The target was a protein from the Patescibacteria group annotated as containing a trigger factor C-terminal domain; the sequence used may represent only one domain of it. The binding site was a broad, mostly helical surface of mixed nonpolar and charged side chains. It was engaged by a 78-residue minibinder, chiefly through the binder's second and third helices.

Target sequence: MDQTQLQQNIVKELGLEELNEGTQKEILAKMTESVLKRITVNVLEKLSEPDLNEFEKMQQAGNAEAVDNFLKSKIENYEQVVQDTIIQFKEEMKDTIQTLKKDLV

Starting binder sequence: RKEKKKAEEAKKRRNDDGGGSSVDSIAKALMKILDKKEKKSDKKIRPKVSEENVEKVLEIMFKRVGKKIIDILYSPKQ

The two are predicted to dock like this:
């Protein structure tokens, strides 16, 4: 699926069709950044203080695969934490946009 | 005073901020909400990661979960 089709899918699902393409891209980029930070919070909150210290040393080495293996070993349901965070964020955005459209129309 | 107010209202209408610009108001409000959510997350990350490493941590996390973000966020259902 090409990038244009992906953008159209999420724009339609969120109800942002009436915004110009530049604004749509800006919102989507901001959403991606926001959900990434929320995932990072949720993941880091599951690490003990010694594990946080090890994570920080490992990420400084720049080995993304080693970091991933470390997180998977320390967080029992790591993949589910990531997936659930994204799903919840998306539902929050849908509700937020619907509320804004009702209040601003 | 009245002339200045009149000129500012004319600029608003020329920029079409009226009824046809309600979609721009939605976009502005949404971006403000996203900024607040991001700021809240920043406050939670800050005590867990050295300030000098925050950007690197986020870069590494994106390399690991970025595809999943795109797949789920852009998916019509899941």
């Amino acid at each position: 699926m090409d990038q244009t089709q992906l953008q159209q899918n999420i724009v339609k699902e969120l109800g942002l069709e009436e915004l110009n393409e530049g604004t749509q891209k800006e919102i989507l980029a901001k959403m991606t950044e926001s959900v990434l930070k929320r995932i990072t919070v949720n993941v880091l909150e599951k690490l003990s203080e010694p594990d946080l210290n090890e994570f920080e040393k490992m990420q400084q080495a720049g080995n993304a695969e080693a970091v991933d293996n470390f997180l998977k070993s320390k967080i029992e349901n790591y993949e589910q934490v990531v997936q659930d965070t994204i799903i919840q964020f998306k539902e929050e955005m849908k509700d937020t946009i619907q509320t804004l459209k009702k209040d601003l129309v | 005073r009245k002339e200045k107010k009149k000129a500012e209202e004319a600029k608003k209408r020329r920029n079409d901020d009226g009824g046809g610009s309600s979609v721009d108001s939605i976009a502005k409000a949404l971006m403000k909400i996203l900024d607040k959510k991001e700021k809240k997350s920043d406050k939670k990350i800050r005590p867990k990661v050295s300030e000098e490493n925050v950007e690197k941590v986020l870069e590494i996390m994106f390399k690991r979960v970025g595809k999943k973000i795109i797949d789920i966020l852009y998916s019509p259902k899941q």

Every structure and outcome below came from computational prediction, and none was measured in an assay. Each trial changed the baseline, meaning the best design so far, and was compared with it. Changes always refer to the binder, and target residues are marked as such.

## Trial 1: E3R

The E3R change left predicted affinity essentially unchanged, and the starting design remained the baseline. Position 3, in the first helix, made no stable contact with the target as either glutamate or arginine, so the reversed charge had no evident partner.

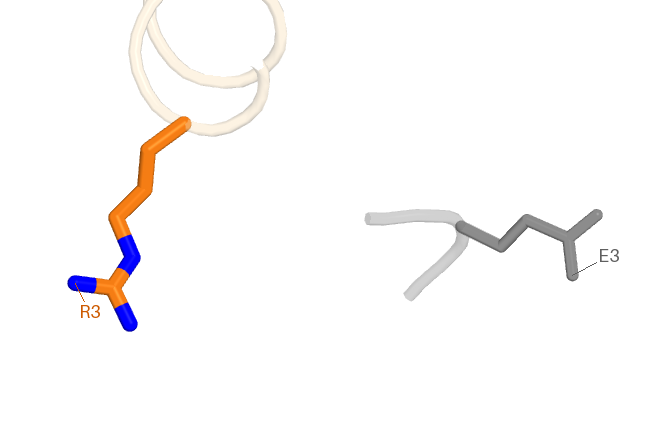
E3R, with the old binder overlaid on the new pose and no target residue near enough to draw; close-ups show old side chains in gray, new ones in orange and target residues in blue. In every panel, a dashed line is a polar contact in that particular model; the discussion ignores those that don't recur across predictions.

## Trial 2: S25K and R64V

With S25K and R64V, predicted affinity increased, and the pair entered the baseline. Position 25, in the second helix, only grazed target L104 before and after. In the third helix, R64 had lain against target A64 and formed a salt bridge with target D68. Valine gave up the bridge, stayed beside both residues and added target V67. A compact nonpolar group may suit this patch better than a flexible charged one, although neither change was tested alone.

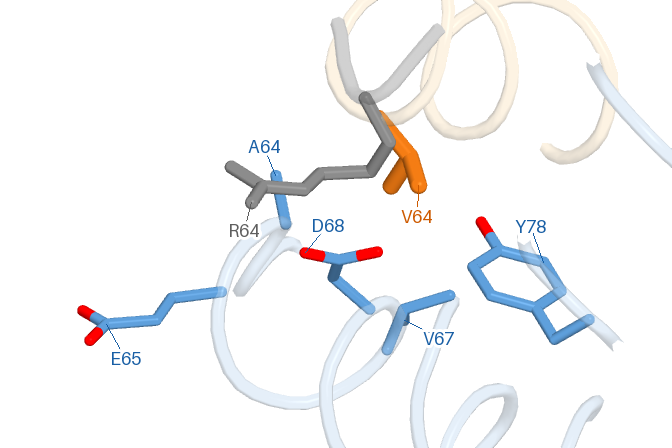
R64V beside target A64, V67 and D68.

## Trial 3: E3R

Repeated on the new baseline, E3R again had no appreciable effect on predicted affinity and was not kept. Neither side chain engaged the target steadily.

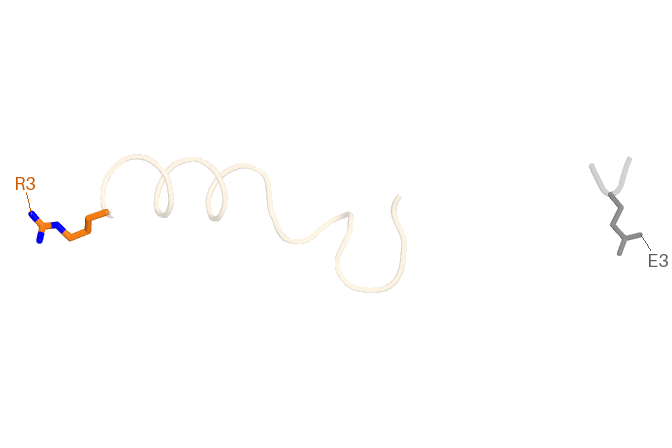
E3R, with the old binder overlaid on the new pose and no target residue within drawing range.

## Trial 4: A29P, L30Y and I45V

Combining A29P, L30Y and I45V decreased predicted affinity sharply, and all were discarded. Each lay in the second helix. P29 still met target L100, while Y30 kept leucine's contacts with target I27, I97 and L100 and added M93 and T96. However, binder A27 lost target L19, and binder I33 lost target T96 and L100. V45 retained target V41 but no longer reached K37 or T40. Proline lacks the amide hydrogen that a helix needs and, together with the bulky ring, may have disturbed how this helix sat.

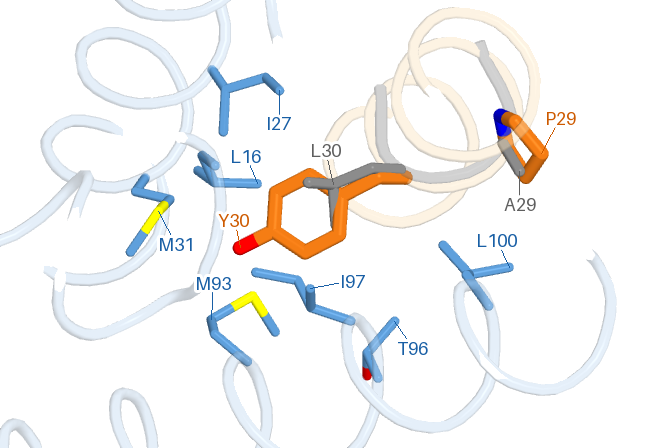
L30Y and A29P among target I27, M93, T96, I97 and L100.

## Trial 5: V49Y, M61H and Y74E

A large decrease in predicted affinity followed V49Y, M61H and Y74E, so the baseline stood. In the third helix, M61 had rested against target T40, F55 and L71. Histidine left the latter two for target L36, I39 and V43, and hydrogen bonded to target T40 and Y78. E74 lost tyrosine's contact with target L28 and its hydrogen bond to T32, bonding instead to the target's Q7 backbone. In the loop, Y49 settled against target L44, while binder S50 lost its hydrogen bonds to target E56. Placing polar groups in largely nonpolar surroundings was one plausible cost.

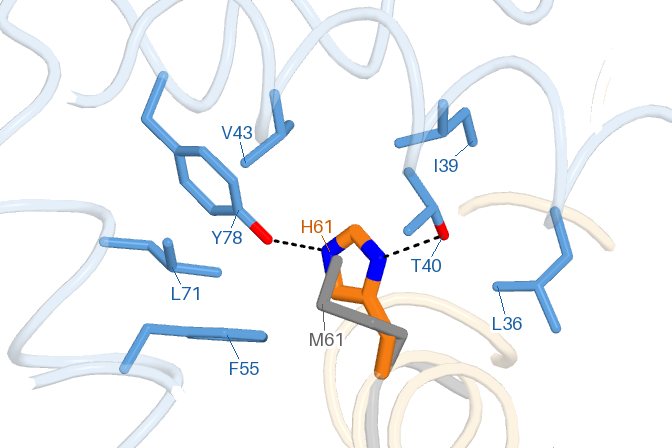
M61H surrounded by target L36, I39, T40, F55, L71 and Y78.

## Trial 6: L34Q, L58D and L73W

The changes L34Q, L58D and L73W greatly decreased predicted affinity and were dropped. Q34, in the second helix, hydrogen bonded to target S34 but lost leucine's contact with target M93. In the third helix, D58 gained a salt bridge with target K37 while losing T40, and W73 added target I10 and F89 to its contacts with M31 and K90. The new polar bonds may not have repaid the removal of two leucines, since burying polar groups costs them their water. The tryptophan's share could not be separated.

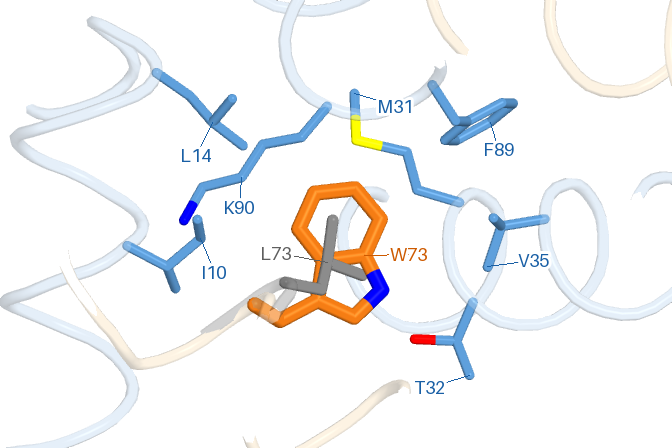
L73W near target I10, M31, F89 and K90.

## Trial 7: V23M

V23M alone made no real difference to predicted affinity and was not adopted. Early in the second helix, valine touched target loop residues E18 and L19, and the longer methionine also reached target L16 and K101. Why the wider contact brought no gain was not apparent.

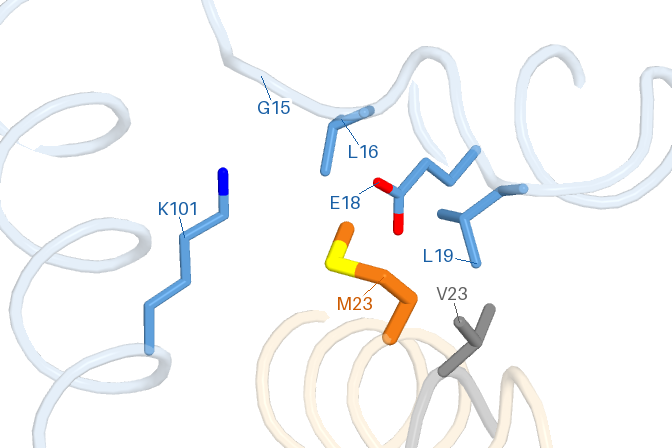
V23M next to target L16, E18, L19 and K101.

## Trial 8: I26V and M61R

Predicted affinity decreased steeply with I26V and M61R, and neither was retained. V26, in the second helix, kept target K101 and L104 and added L100. R61 formed a salt bridge with target D68 and a hydrogen bond with Y78, and still touched L71, but lost T40 and F55. Binder I45 also lost target K37 and T40. As in trial 5, a polar replacement for M61 gave up target F55, which suggested a preference for a nonpolar side chain here, though neither trial isolated it.

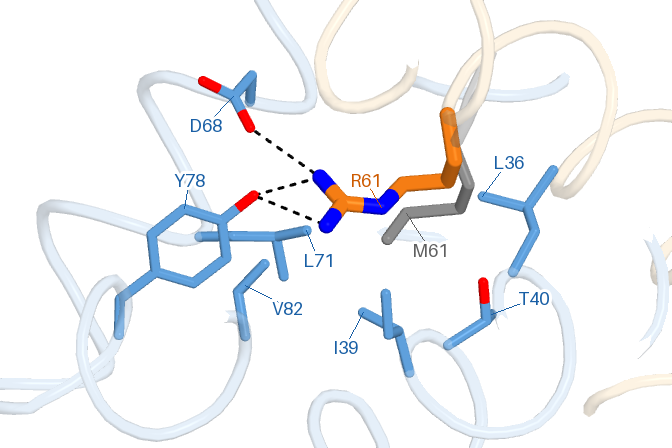
M61R with target T40, D68, L71 and Y78.

## Trial 9: I26L and P76A

After I26L and P76A, predicted affinity was about the same, as it had been, and the baseline was kept. L26 reproduced isoleucine's contacts with target K101 and L104 and added L100, as suited a swap between similar aliphatic groups. In the terminal loop, P76 had only brushed target N9, E13 and K90, so little was lost when alanine made no lasting contact.

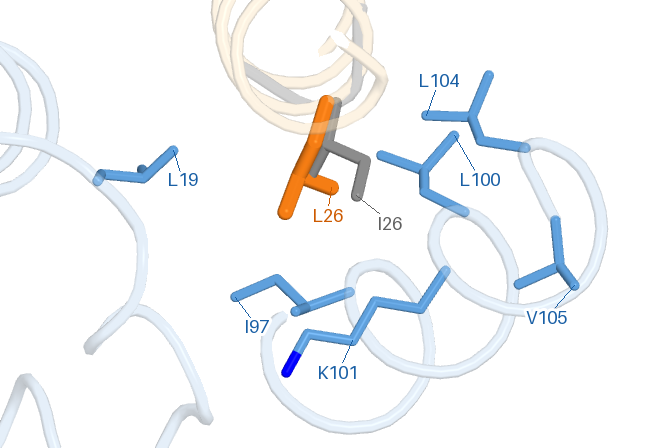
I26L facing target L100, K101 and L104.

## Trial 10: L30F, E38P and N53D

Together, L30F, E38P and N53D caused a large decrease in predicted affinity and were set aside. F30 added target M31, M93 and T96 to leucine's contacts. P38, within the second helix, lost glutamate's salt bridges to target K30 and K37, and D53, in the third, lost the hydrogen bond to target E56, which an acid would tend to repel. Binder L34 and K37 also lost target M93 and E92, respectively. As in trial 4, an aromatic at position 30 came with a helical proline, so their effects could not be told apart.

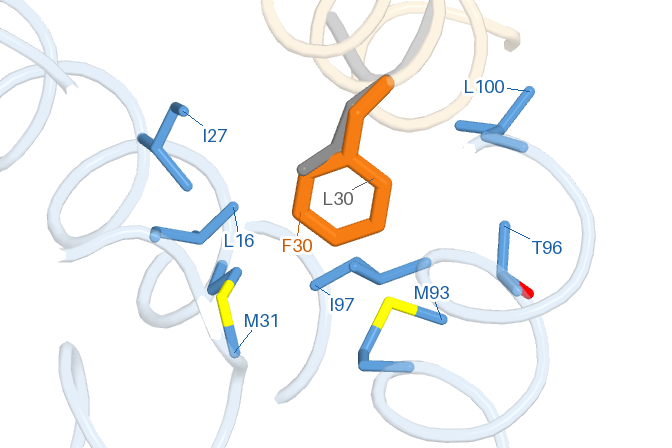
L30F amid target I27, M31, M93, T96, I97 and L100.

## Trial 11: K48I, K68A and I72W

Predicted affinity held level with K48I, K68A and I72W, which were not carried forward. At the end of the second helix, I48 kept target L44 and L52 but lost E45. In the third, A68 gave up a salt bridge with target E79, while W72 stayed against target Q83 and I86, added I87 and lost a backbone hydrogen bond to K90. Either these interactions mattered little, or gains offset losses.

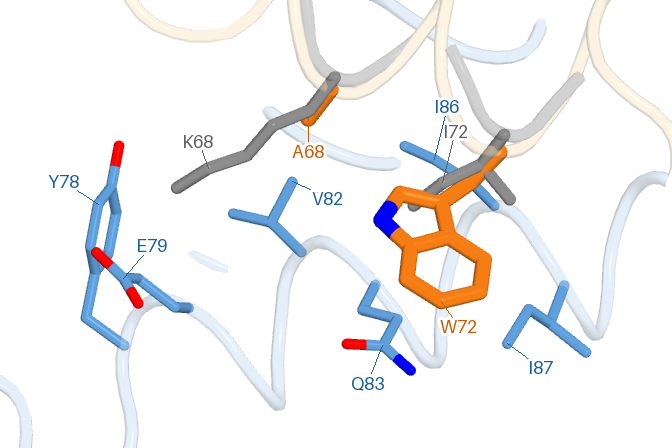
I72W and K68A opposite target E79, V82, Q83, I86 and I87.

## Trial 12: E38A

The single change E38A increased predicted affinity and joined the baseline. E38 had formed salt bridges with target K30 and K37, but also sat near the like charge of target E33. Alanine made only faint contact with target S34 and K37. Relief of that repulsion, perhaps aided by alanine's preference for helices, could have outweighed the lost bridges. Proline had also removed the charge in trial 10, but it disrupts helices and had come with other changes.

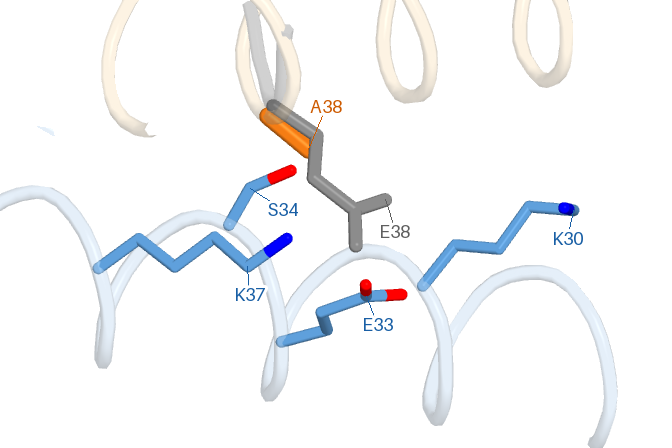
E38A near target K30, E33, S34 and K37.

## Trial 13: Y74N

Y74N produced no clear shift in predicted affinity and was not kept. At the end of the third helix, tyrosine had covered target L6, I10 and L28, whereas asparagine touched target L6 and N9. The ring thus seemed dispensable, which suggested that its loss alone did not explain trial 5.

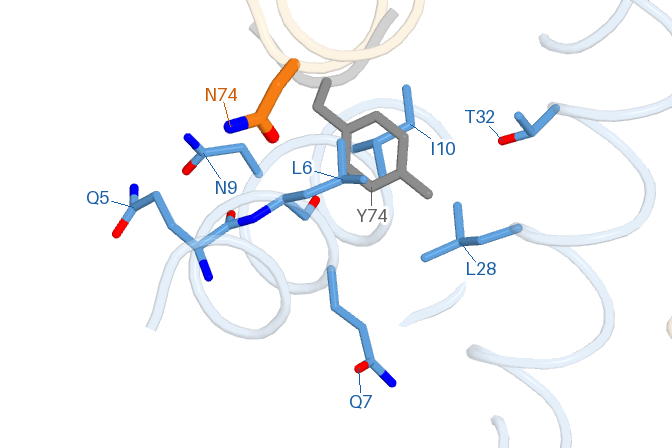
Y74N beside target L6, N9, I10 and L28.

## Trial 14: L30I, I60M and S75G

Introducing L30I, I60M and S75G increased predicted affinity, and all became part of the baseline. I30 kept target I27 and I97 but lost L16. M60, in the third helix, extended isoleucine's contacts with target G62, A64 and V67 to Q59 and N63. In the terminal loop, G75 kept a backbone hydrogen bond to target K90 and added one to N9, as did the backbone of binder Y74. Binder N53 gained a hydrogen bond to target Q59. Glycine's flexibility and methionine's reach may each have helped, but none of the changes could be credited individually.

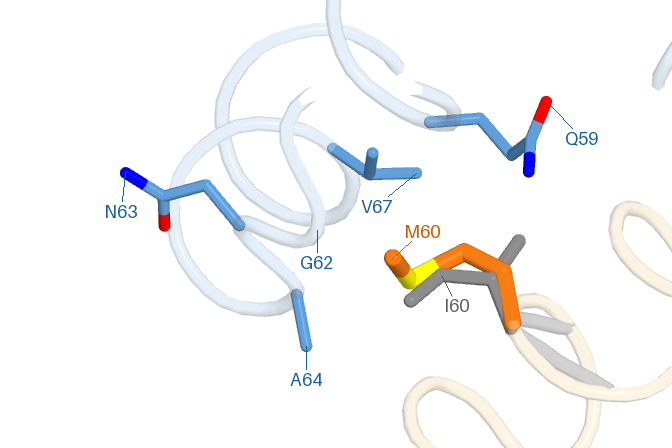
I60M against target Q59, G62, N63, A64 and V67.

## Trial 15: D35E and K44L

With D35E and K44L, both in the second helix, predicted affinity scarcely moved, and the baseline stayed. E35 lost aspartate's salt bridge to target K30, while L44 touched target V41 just as lysine had. Neither original charge appeared essential.

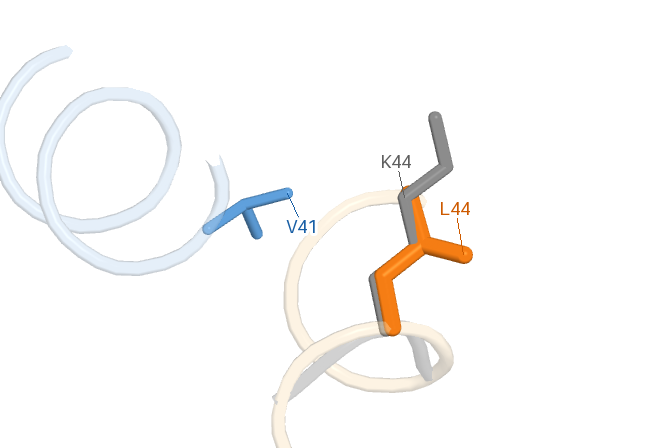
K44L alongside target V41.

## Trial 16: D35W and M60I

The pair D35W and M60I left predicted affinity roughly where it was and was not adopted. W35 only skimmed target K30, again without the salt bridge. Restoring I60 removed the contacts with target Q59 and N63. Unless tryptophan compensated, methionine's extra reach was probably not the main source of the increase in trial 14.

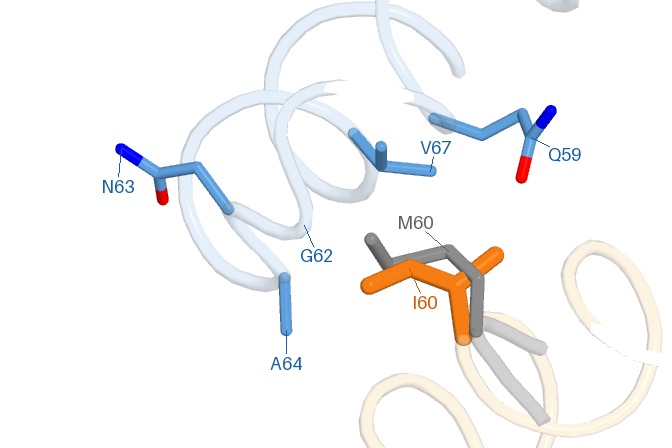
M60I near target Q59, G62, N63, A64 and V67.

## Trial 17: V23I, L34M and I45V

V23I, L34M and I45V brought a large decrease in predicted affinity, so none was kept. I23 still touched target E18 and L19. M34 retained target K30, M31 and M93 but lost a backbone hydrogen bond to S34, and V45 lost target K37. These modest differences did not explain so large an effect. Still, I45V had also featured in trial 4, and a replacement of L34 in trial 6, suggesting that exact shape may matter at either position.

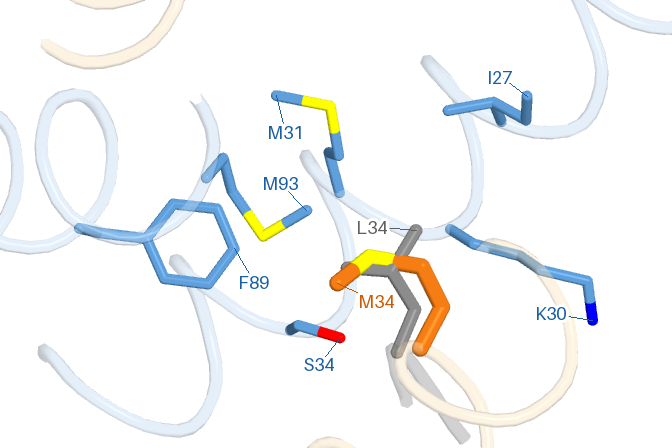
L34M among target K30, M31, S34 and M93.

## Trial 18: I72T and L73F

No meaningful change in predicted affinity accompanied I72T and L73F, and the baseline was retained. T72 hydrogen bonded to target Q83 but lost the backbone bond to K90. F73 added target I10, I86 and F89 to leucine's contacts, while binder Y74 and G75 lost their backbone bonds to target N9. The ring seemed to be accommodated, with gains and losses perhaps cancelling.

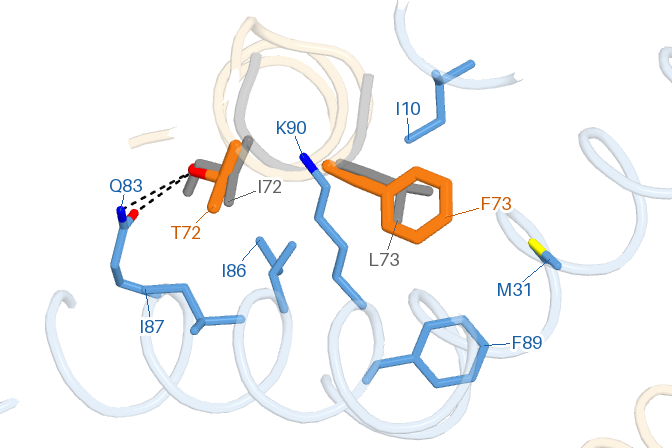
L73F and I72T with target I10, M31, Q83, I86, F89 and K90.

## Trial 19: V65I

Predicted affinity was effectively unaltered by V65I, which was not taken up. In the third helix, valine touched target I39 and V82, and isoleucine also reached L36. This nonpolar patch apparently accepted either branched side chain.

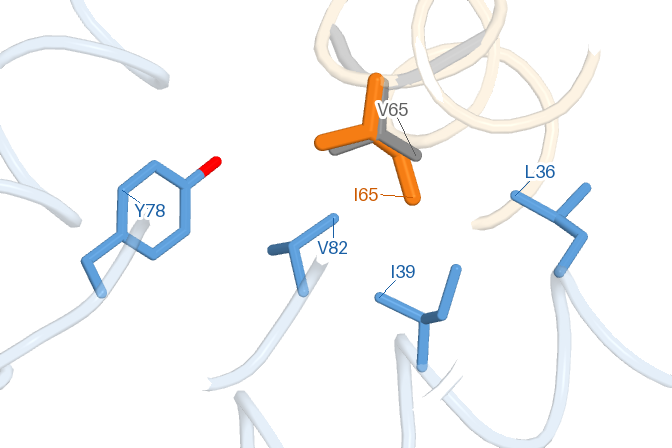
V65I between target L36, I39 and V82.

## The resulting design

The best design was that of trial 14, carrying S25K, L30I, E38A, I60M, R64V and S75G. Its predicted affinity was far higher than that of the starting binder, and its interface was modelled with confidence.

Final binder sequence: RKEKKKAEEAKKRRNDDGGGSSVDKIAKAIMKILDKKAKKSDKKIRPKVSEENVEKVLEMMFKVVGKKIIDILYGPKQ

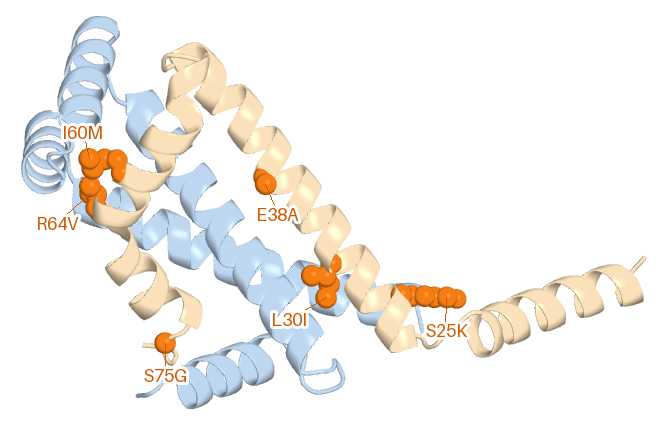
The whole final complex, with the target in pale blue, the binder in pale orange and side chains that differ from the start as orange spheres.

## What the predictions favored

The predictions favored nonpolar side chains along two intact helices. On the second helix, these were aliphatic groups at positions 26, 30 and 33, facing target I27, I97, L100 and L104, with L34 against target M31 and M93, and I45 against target K37, T40 and V41. On the third, they were L58 by target T40, M61 by target F55 and L71, and branched residues at 65 and 69 by target I39. Valine at 64 and glycine at 75 belonged to favorable combinations. The only isolated gain was alanine in place of an acid at 38, near target E33.

The predictions disfavored combinations containing proline in the second helix, aromatics at 30, polar residues at 34, 58 or 61, or the conservative L34M and I45V, although none was tested alone. Positions 3, 23, 35, 44, 72, 73 and 74 tolerated at least some substitution. Additional contacts and salt bridges were, by themselves, a poor guide to predicted affinity.